Mutating a minibinder against FabG

The starting design is a helical minibinder of 69 residues, modelled with its second and third helices and nearby loops against a largely helical surface of bacterial 3-oxoacyl-[acyl-carrier-protein] reductase, FabG. Every structure and outcome here is computed, with no measurement behind it.

Target sequence: MNDGGSVINISTGLARFSFPGYAAYASMKGAIETLTKYLAKELGERRIRVNVVAPGAIETDFGGGAVRDNENVNQTIASVTALGRAGLPEDIGGVVAFLCTEEARWINAQRIEVSGGMML

Starting binder: SRREAIIRAAEELIRRSRESGSFSPKTLAVIEASTNYWLKFYKAGLLPEEPVEEMQRIMALIMSLIENH

Predicted starting complex, target first:
Amino acid sequence: MNDGGSVINISTGLARFSFPGYAAYASMKGAIETLTKYLAKELGERRIRVNVVAPGAIETDFGGGAVRDNENVNQTIASVTALGRAGLPEDIGGVVAFLCTEEARWINAQRIEVSGGMML
Amino acid sequence: SRREAIIRAAEELIRRSRESGSFSPKTLAVIEASTNYWLKFYKAGLLPEEPVEEMQRIMALIMSLIENH
């Protein structure tokens, strides 16, 4: 990567809130959040921004597709999300795309949770 | 195998990061600690596919930064 650029790492809401069974996953994502800050600091002189997006529960293949395919899981997620539904991949993609734009040039070293207000 | 390639890539990242001079000692320590930490979980079979893929992306990024230093 030359001068300039935008790096987007992916964490999880599970680094903020917890559920049984996710300790290894959440711990690894927490390490990624820490690495993001250090890389942002080191790469600032090259004008490379480094941020991390922390999605909430999204309808994908993650966890065997449970959020997408299991109606009880989906409804549970909706009930603990302020915006009343599980997320879709496009809910995350737009934020990632924005972080790569000139308008986001002063957003650096940030953890940005994109969860619809999950587990407040 | 894919598993062996992933493990070798992580070990190579640590080696190249040490040798390259691209990172401060504190950043190098974080790179090494975080890479070894997820390797422990990966080798134990405790990571689903998504974080494996994400870590592969991060390792490729760090390697690219070394190569362009």

Binder S24 and T27 hydrogen-bond to target E42, while V30, Y37, W38 and F41 of helix 2 follow the target helix from Y38 back to A24. In binder helix 3, E50 and E54 make polar contacts, and I58, L61 and L65 add nonpolar packing. Each step is compared with the baseline, the best design so far, and its mutations are kept only if it improves on that design.

1. Problem: If V30I goes into the binder, is the complex predicted to be more or less stable? Solution: About equally stable. Valine rests on target L35 and Y38, and isoleucine keeps both while reaching T34. There seems to be room for the extra carbon but little reward for it, so V30 stays.

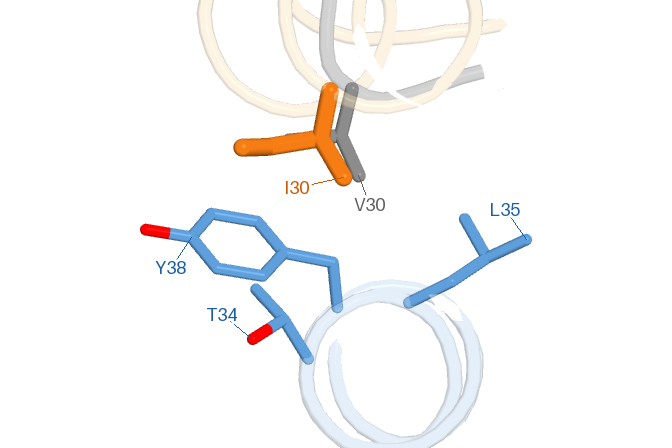
V30I beside target T34, L35 and Y38, with the old side chain gray, the new one orange and target residues blue. Throughout, dashed lines are the polar contacts of just the one model drawn; the discussion ignores those that don't recur across predictions.

2. Problem: In what direction, if any, does L61Y move predicted binding? Solution: It stays put. On helix 3, leucine meets target V7, and the larger tyrosine also reaches M1 and L43. Touching more of the target brings no evident benefit here, and L61 remains.

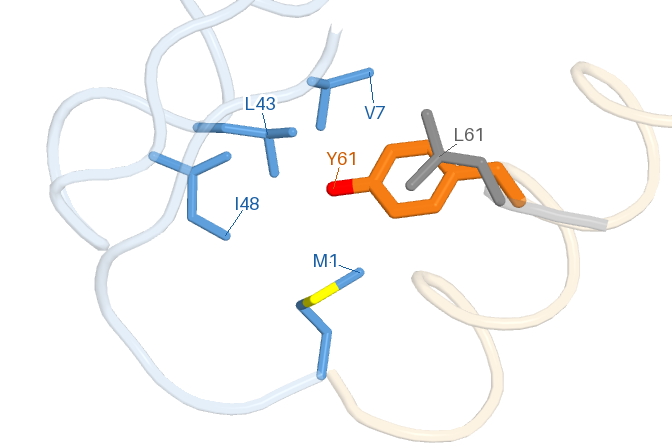
L61Y among target M1, V7, L43 and I48.

3. Problem: Is the V30P variant expected to outperform the baseline in binding? Solution: No, it underperforms. Valine lies against target L35 and Y38, whereas the variant cannot be placed reliably. Proline lacks a backbone amide hydrogen, so it probably disturbs helix 2 in a way isoleucine does not.

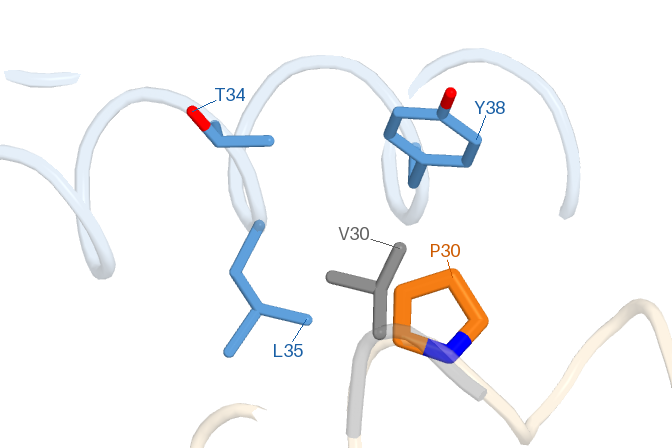
V30P near target T34, L35 and Y38, with the variant laid onto the earlier design's pose.

4. Problem: With F23L in the loop before helix 2, is the modelled complex more or less stable? Solution: About equally stable. Phenylalanine only grazes target E42, and leucine makes no lasting contact. Elsewhere, gains such as a salt bridge from binder E54 to target K29 may offset losses such as the hydrogen bond from binder T27 to target E42. F23 is retained.

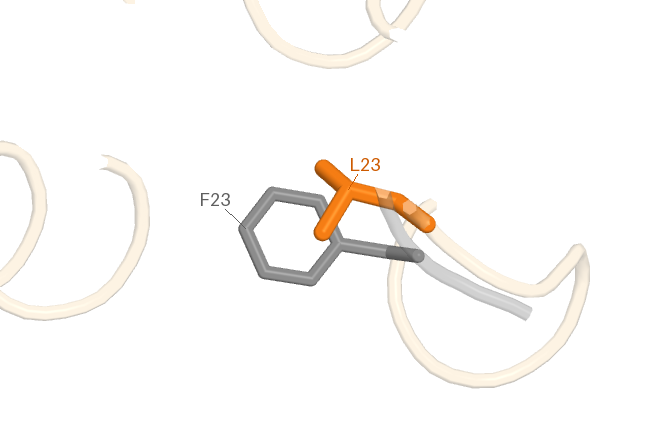
F23L, with the old binder laid onto the new pose and no target residue close enough to draw.

5. Problem: Which way, if any, does T27Y shift computed binding? Solution: Downward. Threonine packs against target E42 and hydrogen-bonds to it, but the variant has no dependable placement. Tyrosine also carries a hydroxyl, though at the end of a rigid ring that may be too bulky for this site.

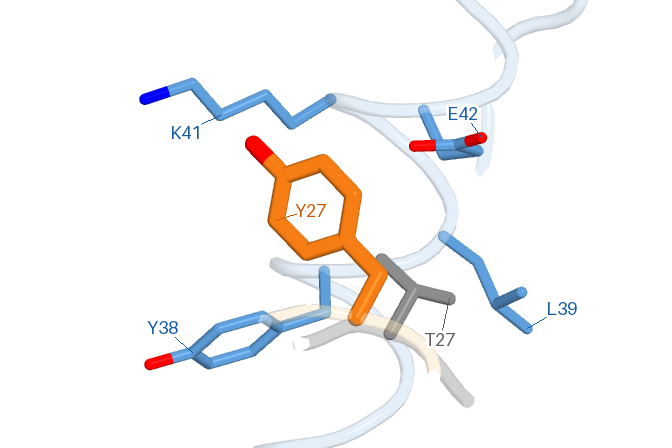
T27Y beside target Y38, L39, K41 and E42.

6. Problem: Does a variant with E50Y and N68L beat the baseline in predicted binding? Solution: No, it falls short. In helix 3, E50 hydrogen-bonds to target Y25 and forms a salt bridge with K29, while N68 only brushes target M1 and R46. The variant's pose is uncertain. Losing the charge pair is a plausible cause, but the two mutations are not separated.

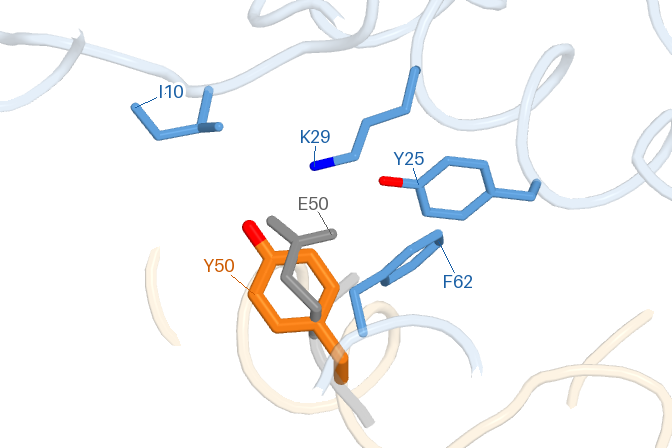
E50Y among target I10, Y25, K29 and F62.

7. Problem: If the binder takes F23H, should we expect a more or less stable complex? Solution: Less stable, with no trustworthy pose. The faint contact of F23 with target E42 does not explain this. Since leucine is tolerated and the more polar histidine is not, the binder's loop may need a hydrophobic residue to hold its shape.

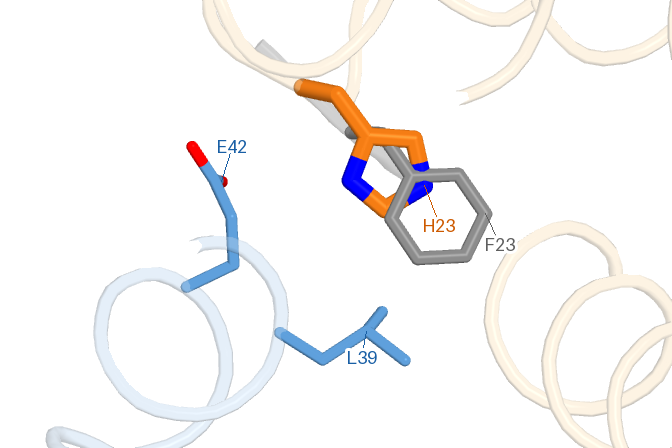
F23H near target L39 and E42.

8. Problem: In what direction, if any, does E54L move modelled binding? Solution: Downward. This helix 3 glutamate hydrogen-bonds to the backbone of target I10 and lies against I10 and I32. Leucine's side chain cannot accept that bond, which may be why the variant finds no convincing position.

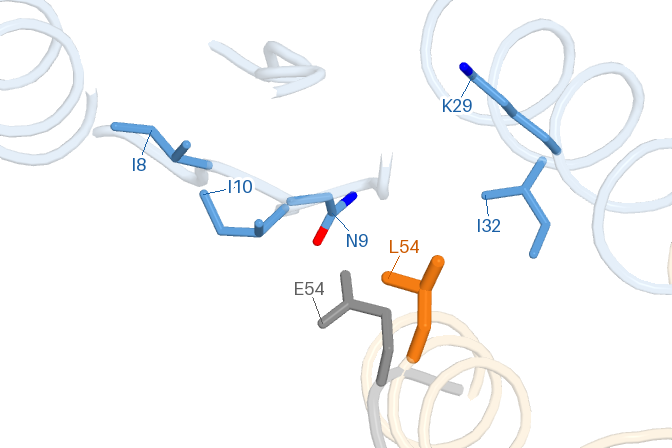
E54L among target I8, N9, I10, K29 and I32.

9. Problem: Is it correct to say that F41D outperforms the baseline in predicted binding? Solution: No, the two are on par. The ring on helix 2 covers target A24 and S27, while aspartate scarcely reaches A24. New contacts from binder L47 to target M28 and binder M55 to target I32 may compensate. The baseline keeps F41.

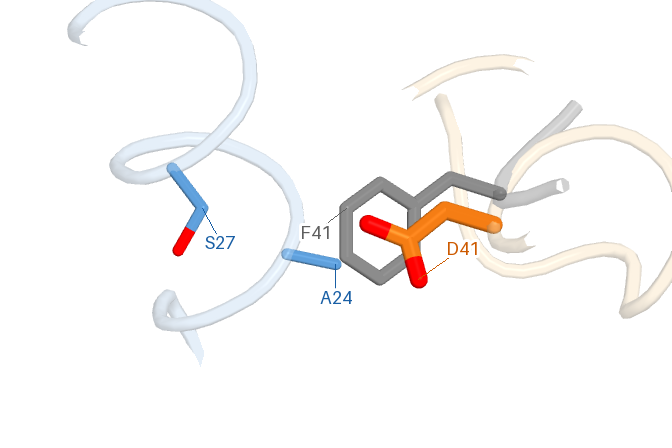
F41D beside target A24 and S27.

10. Problem: Does E54Y make the computed complex more or less stable? Solution: Less stable, and its arrangement is unclear. Tyrosine can form hydrogen bonds, but probably cannot meet the backbone of target I10 as glutamate does. Together with E54L, this suggests that the site prefers a flexible acidic side chain.

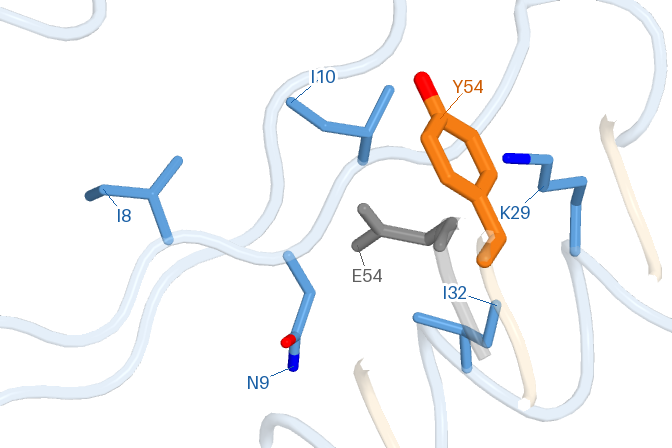
E54Y among target I8, N9, I10, K29 and I32.

11. Problem: Which way, if any, do T27L and S34T together move predicted binding? Solution: Upward, by a large margin. L27 gives up threonine's hydrogen bond to target E42 but packs against Y38, L39 and E42. Farther along helix 2, S34 only skims target A31 and L35, whereas T34 settles on A31. Both plausibly improve the nonpolar fit, though neither can be credited alone. The pair enters the baseline.

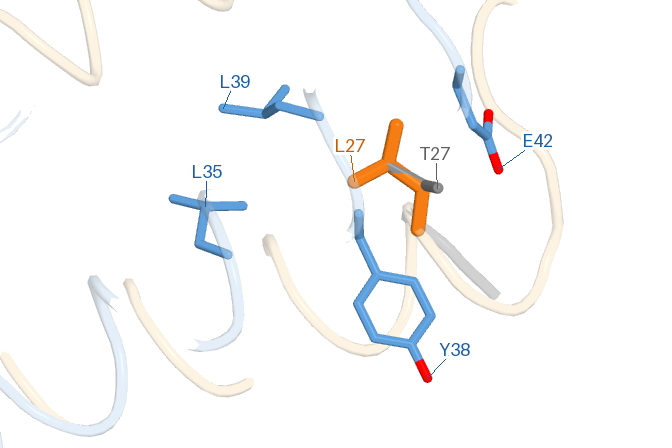
T27L beside target L35, Y38, L39 and E42.

12. Problem: Is a variant with F41Y and I58M expected to outperform this baseline in binding? Solution: No, it does far worse and cannot be positioned with confidence. In the baseline, F41 contacts target A24 and S27, and I58 sits against target N9 and I32. The longer methionine may fit poorly, or tyrosine's hydroxyl may crowd its neighbours. The earlier tolerance of aspartate at 41 does not settle which.

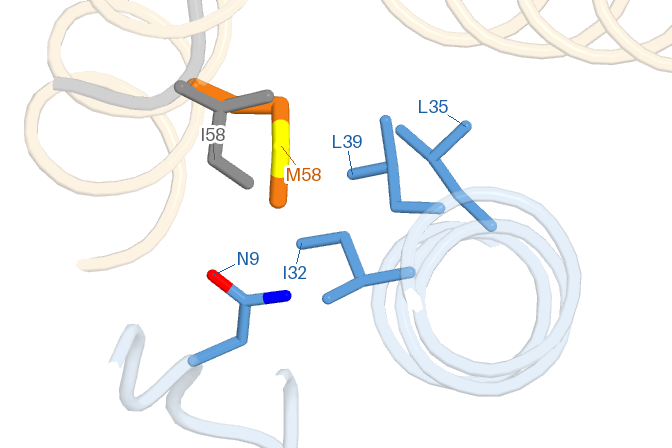
I58M among target N9, I32, L35 and L39.

13. Problem: If N68V goes into the end of helix 3, is the predicted complex more or less stable? Solution: Less stable. Asparagine lightly touches target M1 and R46, and valine only R46, so the contacts explain little. A polar residue may simply suit this end of the helix better.

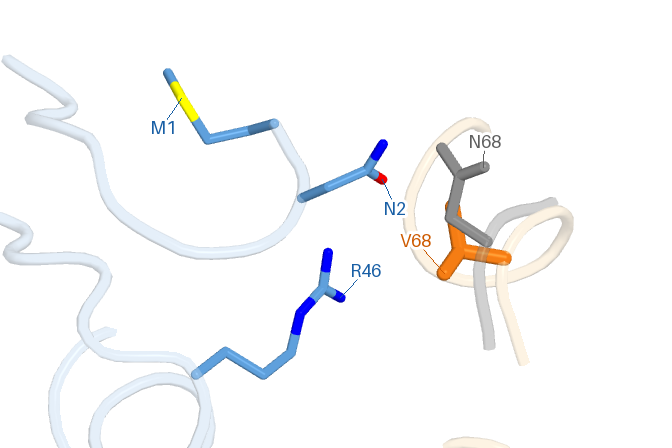
N68V near target M1, N2 and R46.

14. Problem: In what direction, if any, does W38F move computed binding? Solution: Upward. Either ring on binder helix 2 rests on target M28. With phenylalanine, however, binder M55 gains contact with target M28 and I32, and binder E54 with target N9. The smaller ring may let helix 3 sit closer. W38F is carried forward.

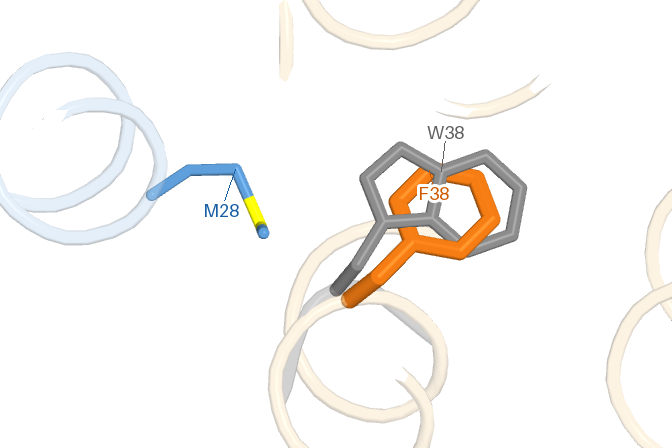
W38F beside target M28.

15. Problem: Does L47P outperform the baseline in modelled binding? Solution: No, it falls far behind. From the loop between helices 2 and 3, leucine lies on target A24 and M28, while proline holds no stable contact. Binder F41, L46 and M55 also lose contacts, although K26 and Y37 gain some. Proline's constrained backbone probably reshapes the loop and shifts the packing around it.

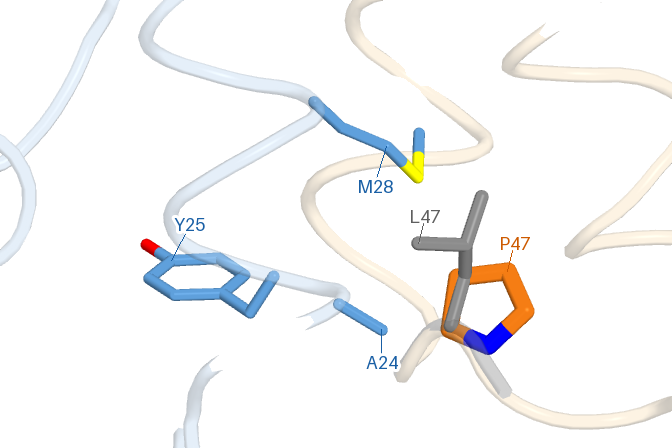
L47P near target A24, Y25 and M28.

16. Problem: With Y37L in helix 2, is the complex expected to be more or less stable? Solution: More stable. Tyrosine contacts target S27 and A31, whereas leucine meets M28. A compact aliphatic side chain against methionine may be the better match, even though binder L47 loses touch with target A24. Y37L joins the baseline.

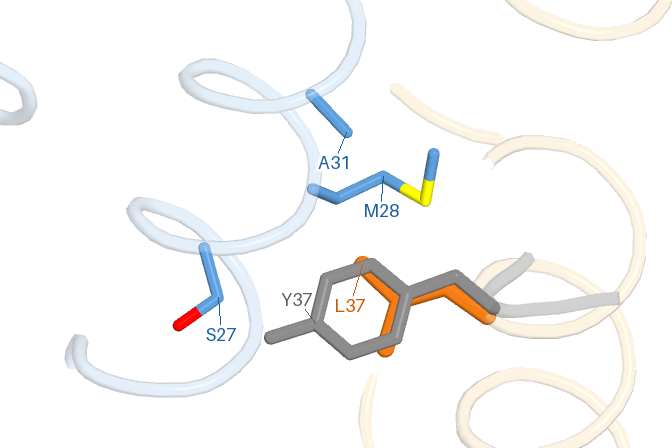
Y37L beside target S27, M28 and A31.

17. Problem: Which way, if any, does S22I shift predicted binding? Solution: Neither way. At this loop position, neither serine nor isoleucine engages the target consistently. Binder K26 picks up target Y38 and binder V30 picks up target T34, without evident benefit, so S22 stays.

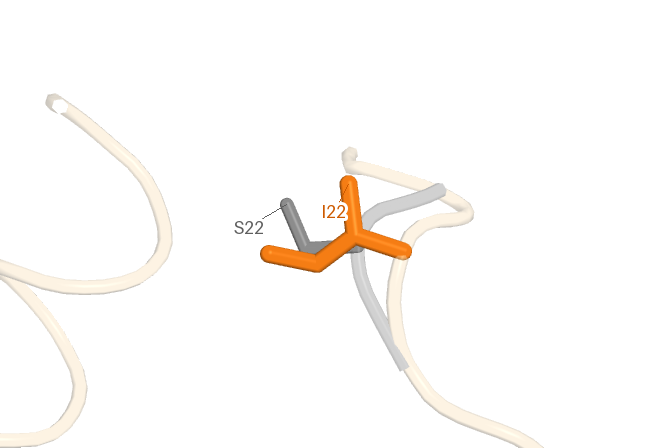
S22I, with no target residue close enough to draw.

18. Problem: Is it correct to say that K26E outperforms the baseline in computed binding? Solution: Yes, it does. Early in helix 2, lysine has no regular partner on the target, while glutamate lies against target Y38. Binder V30 gains target T34, and binder L37 loses target M28. Similar gains accompany S22I without helping, so contacts alone do not explain the result. A negative charge near the helix's amino end may stabilize it. K26E is kept.

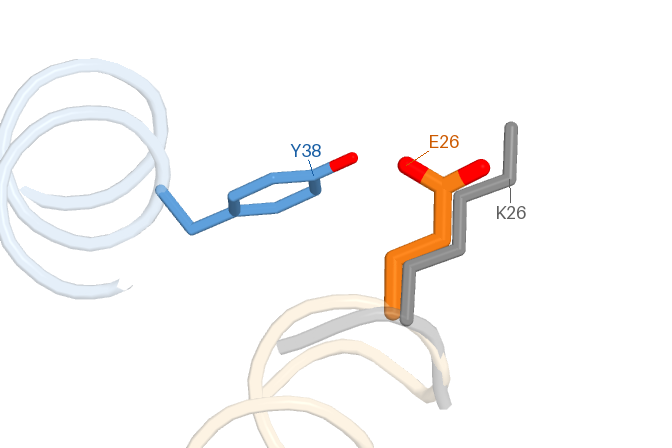
K26E beside target Y38.

The best design overall carries K26E, T27L, S34T, Y37L and W38F. It is predicted to bind far better than the start, and its interface is modelled with confidence.

Final binder: SRREAIIRAAEELIRRSRESGSFSPELLAVIEATTNLFLKFYKAGLLPEEPVEEMQRIMALIMSLIENH

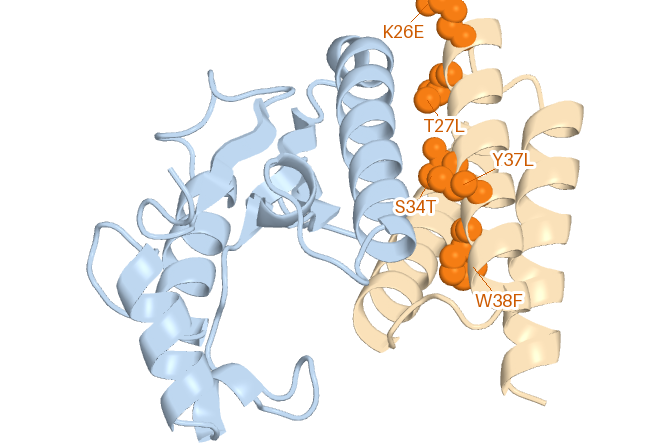
The whole final complex, with the target pale blue, the binder pale orange and the side chains that differ from the start as orange spheres.

What, then, does this target want from a binder? Along helix 2, the predictions favor moderately sized side chains that pack closely. Binder L27 lies against target Y38, L39 and E42, and binder T34 against target A31, the two being supported only as a pair. Valine or isoleucine serves at binder position 30. Near target M28, the preference is for leucine over tyrosine at binder position 37 and phenylalanine over tryptophan at 38, with leucine retained at 47. Glutamate is favored over lysine at 26.

The favored design also keeps its polar anchors: binder S24 to target E42, binder E50 to target Y25 and K29, and binder E54 to the backbone of target I10. Only E54 among these is tested alone. Binder M55, I58, L61 and L65 provide the nonpolar face of helix 3, and positions 22, 41 and 61 each tolerate a substitution without gaining from it.

The predictions argue against proline at binder positions 30 and 47, tyrosine at 27, histidine at 23, leucine or tyrosine at 54, and valine at 68. They also disfavor E50Y combined with N68L and, strongly, F41Y combined with I58M.